# Substitutions in a minibinder against ribosomal protein eS17

The target was small ribosomal subunit protein eS17 from Pyrobaculum arsenaticum.

Target sequence: MGRVKPKYIKSLAEKLLETYPDRFTDSFEENKKAVAELAEIPSKTVRNKVAGYITRLIKRRKAQEKAETAA

Starting binder sequence: QGLVNIVDILMDMAQDPDELEYFIADILAEDDDEITYAFLKGTRKLILRNMKKYAKDKKKMRKLIKALKLVERAMKLVKKQMKRRALSHHHHQ

All structures and binding changes described here were computed, not measured.

## Step 1: I9V and M13Y

Carrying I9V and M13Y, the binder was predicted to bind about as well as its parent, the starting design. Binder Met13 had rested against target Lys7 and Tyr8. Tyrosine kept the Tyr8 contact and hydrogen-bonded to the target's Lys7 backbone and Ser11. The shorter valine at binder position 9 still touched target Leu12 but exchanged Ser11 for Lys15, which also formed a salt bridge with binder Asp12. The two substitutions may have offset each other, or both may have mattered little. Neither was kept.

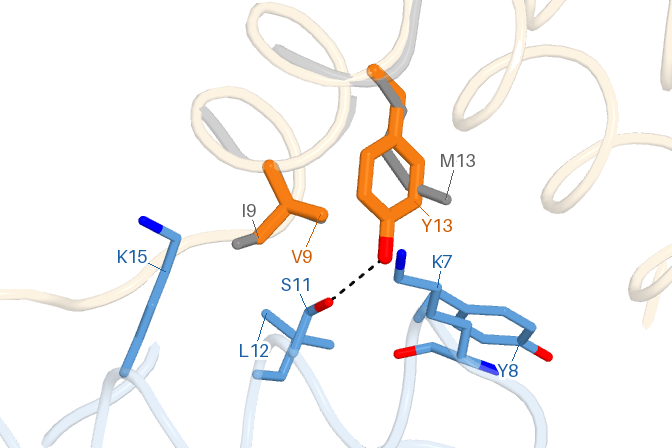
M13Y and I9V beside target Lys7, Tyr8, Ser11, Leu12 and Lys15, with old side chains gray, new ones orange and target residues blue. Only one of the repeated predictions is pictured each time, with dashes for its possible hydrogen bonds; only those that persist from model to model count as bonds in the text.

## Step 2: I6M and E19Y

The substitutions were I6M and E19Y, and the computed outcome was a steep decline in binding. Binder Ile6 had made a main-chain hydrogen bond to the backbone of target Glu40. Methionine preserved it and reached target Tyr8 and Leu12 as well. At binder position 19, tyrosine still lay against target Lys7 but could not replace the glutamate's salt bridge. The lost charge pair or a poorly fitting methionine could have been responsible, and the parent stayed.

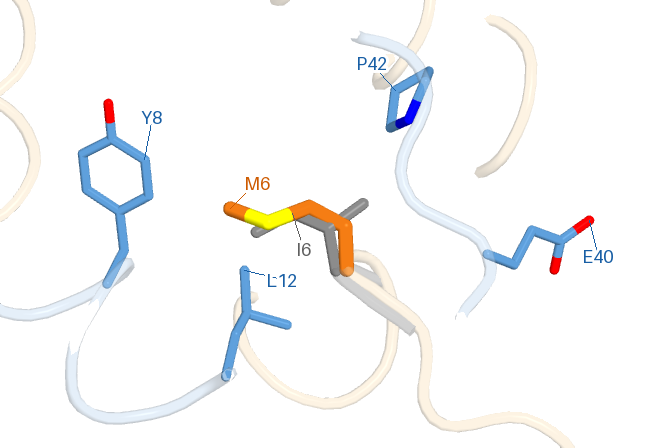
I6M with target Tyr8, Leu12, Glu40 and Pro42.

## Step 3: Q1P and M13Y

The Q1P and M13Y pair slightly boosted predicted affinity. Binder Gln1 had only grazed target Tyr20, whereas proline sat against target Thr19 and Tyr20 and made a backbone hydrogen bond to the latter. Binder Tyr13 again bonded to the target's Lys7 backbone and Ser11 while covering Tyr8. A ring tipped with a hydroxyl seemed suited to this partly polar patch, although the small gain could not be assigned to either substitution. This variant became the parent.

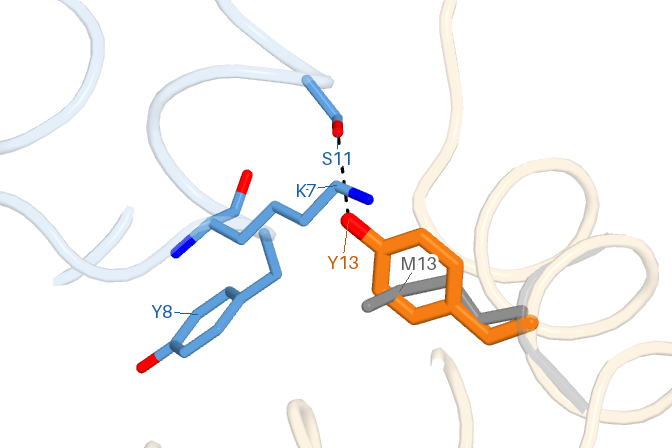
M13Y with target Lys7, Tyr8 and Ser11.

## Step 4: Y13A and I35E

With Y13A and I35E, the complex was expected to form about as readily as the parent's. Alanine at binder position 13 was too short to hold any of the tyrosine's contacts. In the binder's third helix, Glu35 made a hydrogen bond to target Thr45, where isoleucine had simply packed. A gain there may have balanced a loss at position 13, but in any case the tyrosine was dispensable in this combination. The parent was retained.

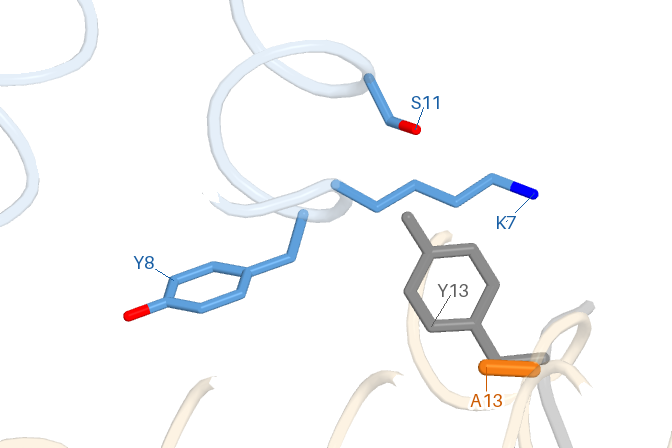
Y13A with target Lys7, Tyr8 and Ser11.

## Step 5: N5A and I9H

Introducing N5A and I9H gave a large decline in modelled binding. In the parent, binder Asn5 lay against target Glu40, and binder Ile9 against target Ser11 and Leu12. The variant could not be placed reliably on the target, so there were no new contacts to interpret. A polar histidine ring may have suited the leucine surface poorly, or alanine may have removed useful polarity beside the glutamate. Both substitutions were dropped.

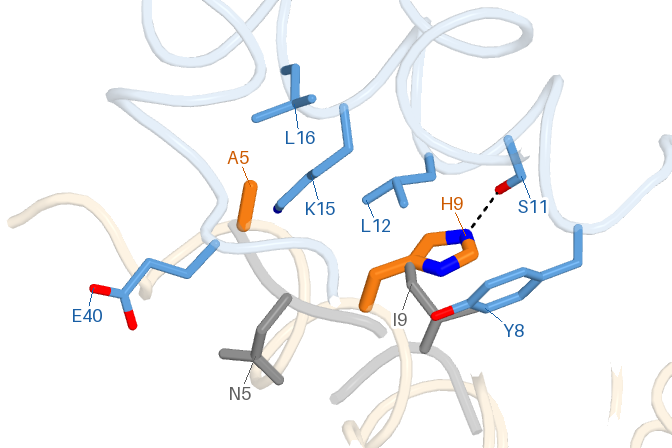
I9H and N5A with target Tyr8, Ser11, Leu12, Lys15, Leu16 and Glu40.

## Step 6: P1Y and F39S

Carrying P1Y and F39S, the binder was predicted to be much weaker than the parent. From the binder's third helix, Phe39 had spanned target Tyr8, Pro42, Ser43 and Val46, and serine offered only a hydrogen bond to Ser43. Binder Tyr1 touched target Tyr20 but lacked the proline's other interactions. Target Lys7 also lost its backbone bond to binder Tyr13 and its packing with binder Glu19. Uncovering the largely hydrophobic patch beneath the phenylalanine seemed the likeliest cost, though it was not tested alone. The parent stood.

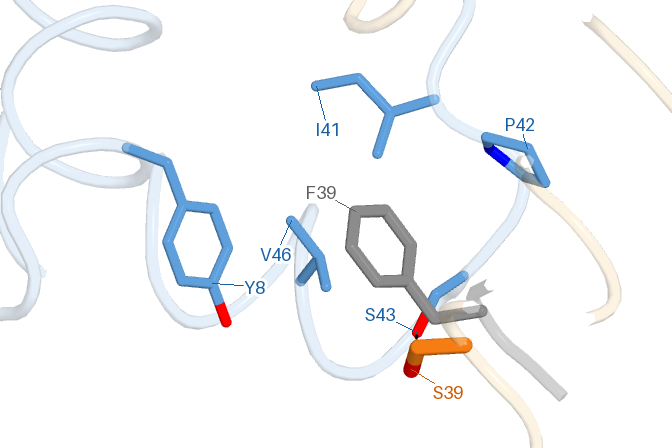
F39S with target Tyr8, Ile41, Pro42, Ser43 and Val46.

## Step 7: Y22Q and I35E

The binder received Y22Q and I35E, and the computed outcome was an improvement in binding. Tyr22, in the binder's second helix, had made no lasting contact, whereas glutamine lay along target Lys7. Binder Glu35 packed against target Thr45, as isoleucine had, and also hydrogen-bonded to it. Threonine presents both a methyl and a hydroxyl, so a partner able to engage both plausibly fitted better. Either substitution could have supplied the gain, and both passed into the new parent.

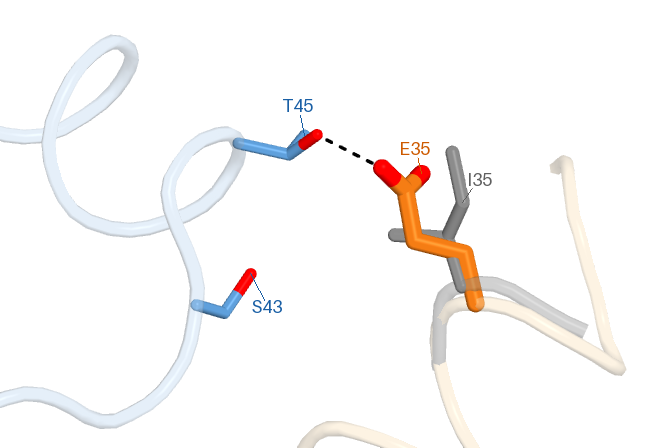
I35E with target Ser43 and Thr45.

## Step 8: E30F and D31W

Together, E30F and D31W compromised predicted affinity. Glu30, in a binder loop, had hydrogen-bonded to target Tyr8 and formed a salt bridge with target Lys49, while phenylalanine merely leaned on the lysine. Binder Asp31 had scarcely reached target Arg3, and tryptophan settled against target Thr45 and Lys49 instead. Elsewhere, binder Gln22 left target Lys7, and new contacts included a salt bridge from binder Arg49 to target Glu40. Aromatic bulk was apparently a poor exchange for the loop's polar interactions, and the variant was set aside.

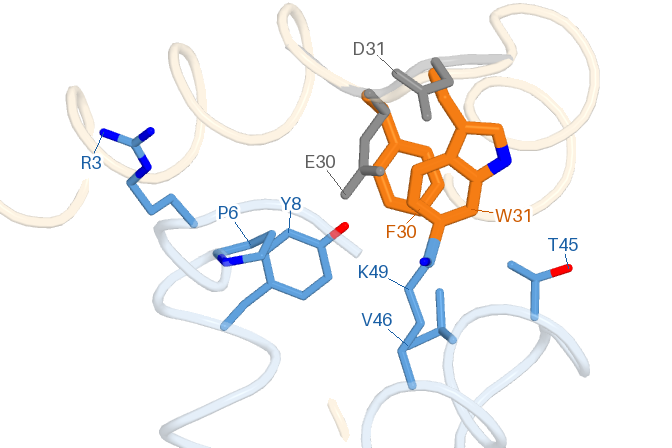
E30F and D31W with target Arg3, Pro6, Tyr8, Thr45, Val46 and Lys49.

## Step 9: V4I and E35S

After V4I and E35S, the complex was expected to form about as readily as before. Like valine, binder Ile4 lay against target Lys15, Leu16 and Thr19 and paired with the backbone of target Leu38 and Glu40. Binder Ser35 gave up packing on target Thr45 but kept the hydrogen bond, and binder Arg49 again paired with target Glu40. Both substitutions seemed to preserve the chemistry that mattered. The parent was unchanged.

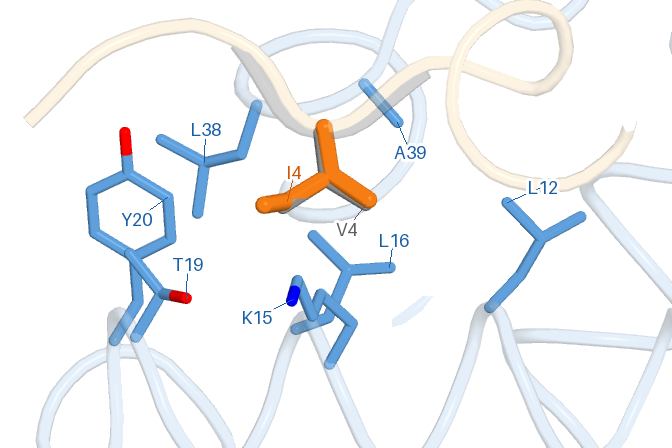
V4I with target Leu12, Lys15, Leu16, Thr19, Tyr20, Leu38 and Ala39.

## Step 10: L3P and E35D

Introducing L3P and E35D produced no clear shift in modelled binding. Binder Leu3 had touched target Leu38, and proline touched target Glu40 instead. The shorter binder Asp35 only brushed target Thr45. Meanwhile binder Ile6 gained contact with target Leu12, and binder Leu46 lost contact with target Glu40. The hydrogen bond to the threonine therefore looked either modest in value or compensated elsewhere. Neither substitution was carried forward.

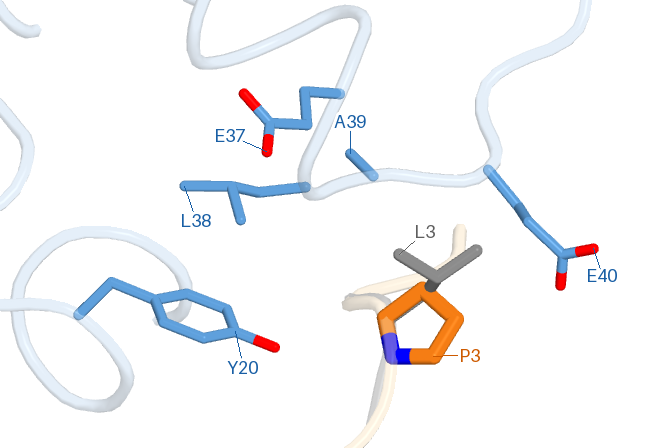
L3P with target Tyr20, Glu37, Leu38, Ala39 and Glu40.

## Step 11: E19Q and L46R

Carrying E19Q and L46R, the binder was predicted to be little different from the parent. Binder Gln19 lost the salt bridge to target Lys7 and most of the packing. Binder Arg46 kept the leucine's contact with target Pro42 and turned its contact with target Glu40 into a salt bridge. One charge pair may have paid for the other. The bridge to the lysine was evidently not essential here, which cast more suspicion on I6M in step 2. The parent remained.

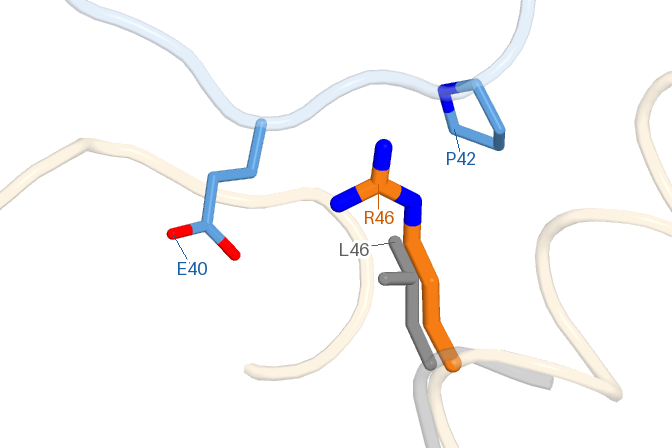
L46R with target Glu40 and Pro42.

## Step 12: I6Y and F39M

The substitutions were I6Y and F39M, and computed binding fell sharply. Binder Tyr6 kept the backbone bond to target Glu40 and spread across target Tyr8, Leu12, Ile41 and Pro42. Binder Met39 retained target Ser43 and Val46 but lost Tyr8 and Pro42. The tyrosine thus touched residues the phenylalanine had covered, yet its extra contacts did not rescue the design. Crowding at position 6, loss of the ring at 39, or both could explain this, and the pair was rejected.

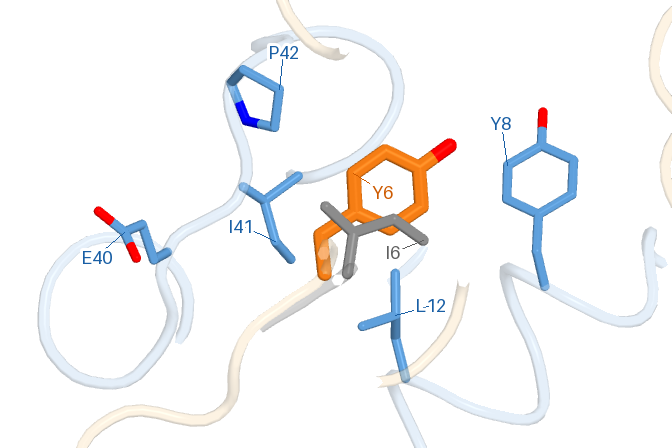
I6Y with target Tyr8, Leu12, Glu40, Ile41 and Pro42.

## Step 13: G2I and I6K

The G2I and I6K pair severely compromised predicted affinity. In the parent, the backbones of binder Gly2 and Ile6 bonded to target Tyr20 and Glu40, respectively. No trustworthy arrangement emerged for the variant, so any explanation was tentative. Lysine would have brought a charge toward the nonpolar surface around target Leu12, and isoleucine might have restricted the binder's N-terminal loop. The parent was kept.

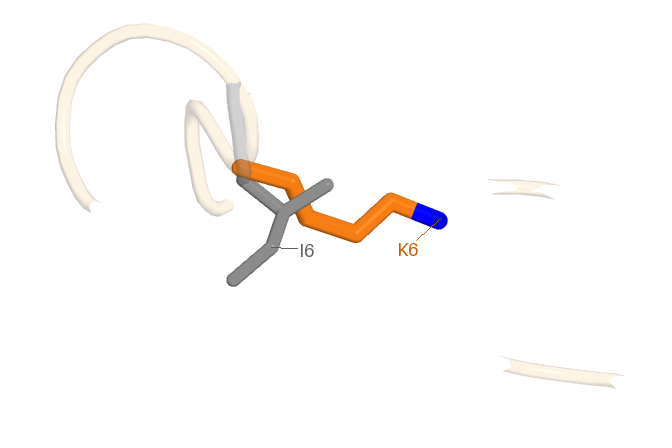
I6K, with the parent binder superimposed on the variant's pose.

## Step 14: G2E and N5S

With G2E and N5S, the complex was expected to form more readily. Binder Ser5 stayed against target Glu40, as asparagine had, and added a hydrogen bond, a natural role for a small hydroxyl beside an acidic residue. Binder Glu2 simply kept the backbone bond to target Tyr20, so its contacts revealed no benefit. Binder Leu3 gained contact with target Glu40, while binder Pro1 lost its packing on target Thr19 and its bond to Tyr20. The serine offered the more visible explanation, but was not isolated. Both substitutions entered the parent.

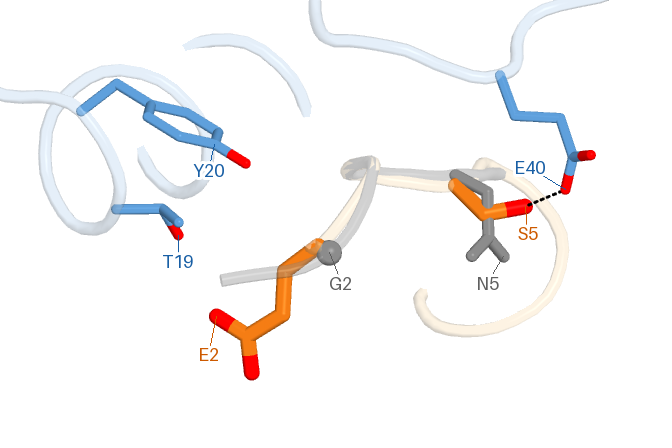
N5S and G2E with target Thr19, Tyr20 and Glu40.

## Step 15: E2V and S5H

Introducing E2V and S5H brought a decline in modelled binding. Binder Val2 maintained the backbone bond to target Tyr20. Binder His5 still touched target Glu40 but made no hydrogen bond, and binder Leu3 slipped off the same residue. New packing of binder Val4 on target Ala39 and binder Glu35 on target Thr45 did not make up the difference. The result fitted a role for the serine hydroxyl, though losing the charge at position 2 may also have counted. The parent was retained.

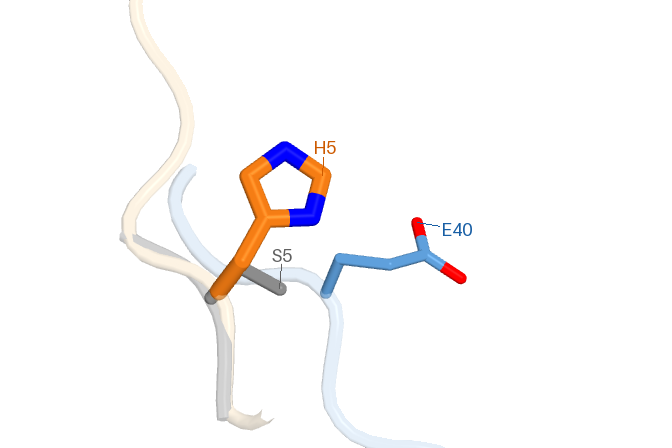
S5H with target Glu40.

## The best design and what the target favored

The best design came from step 14. It carried Q1P, G2E, N5S, M13Y, Y22Q and I35E, and was predicted to bind far better than the start, with a confidently modelled interface.

Final binder sequence: PELVSIVDILMDYAQDPDELEQFIADILAEDDDEETYAFLKGTRKLILRNMKKYAKDKKKMRKLIKALKLVERAMKLVKKQMKRRALSHHHHQ

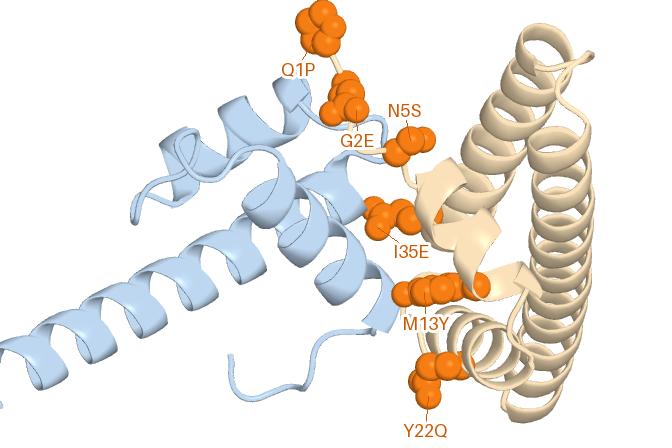
The final complex, with the target pale blue, the binder pale orange and side chains that differ from the start as orange spheres.

The predictions favored a binder whose backbone at positions 4 and 6 paired with target Leu38 and Glu40, with valine or isoleucine at 4 and isoleucine at 6 and 9. Binder Phe23, Ile27 and Phe39 gathered around target Tyr8, the last also covering target Pro42 and Val46.

Around this hydrophobic core they favored polar partners: binder Ser5 for target Glu40, alongside binder Glu2; binder Asp26 for the target's Lys7 backbone; and binder Glu30 for target Tyr8 and Lys49. Binder positions 3, 13, 19, 35 and 46 were more forgiving.

Because substitutions came in pairs, these individual preferences remained inferences. With that caution, the predictions argued against long, bulky or charged residues at binder position 6, histidine at 5 or 9, removing the ring at 39, and replacing the acids at 30 and 31 with aromatics.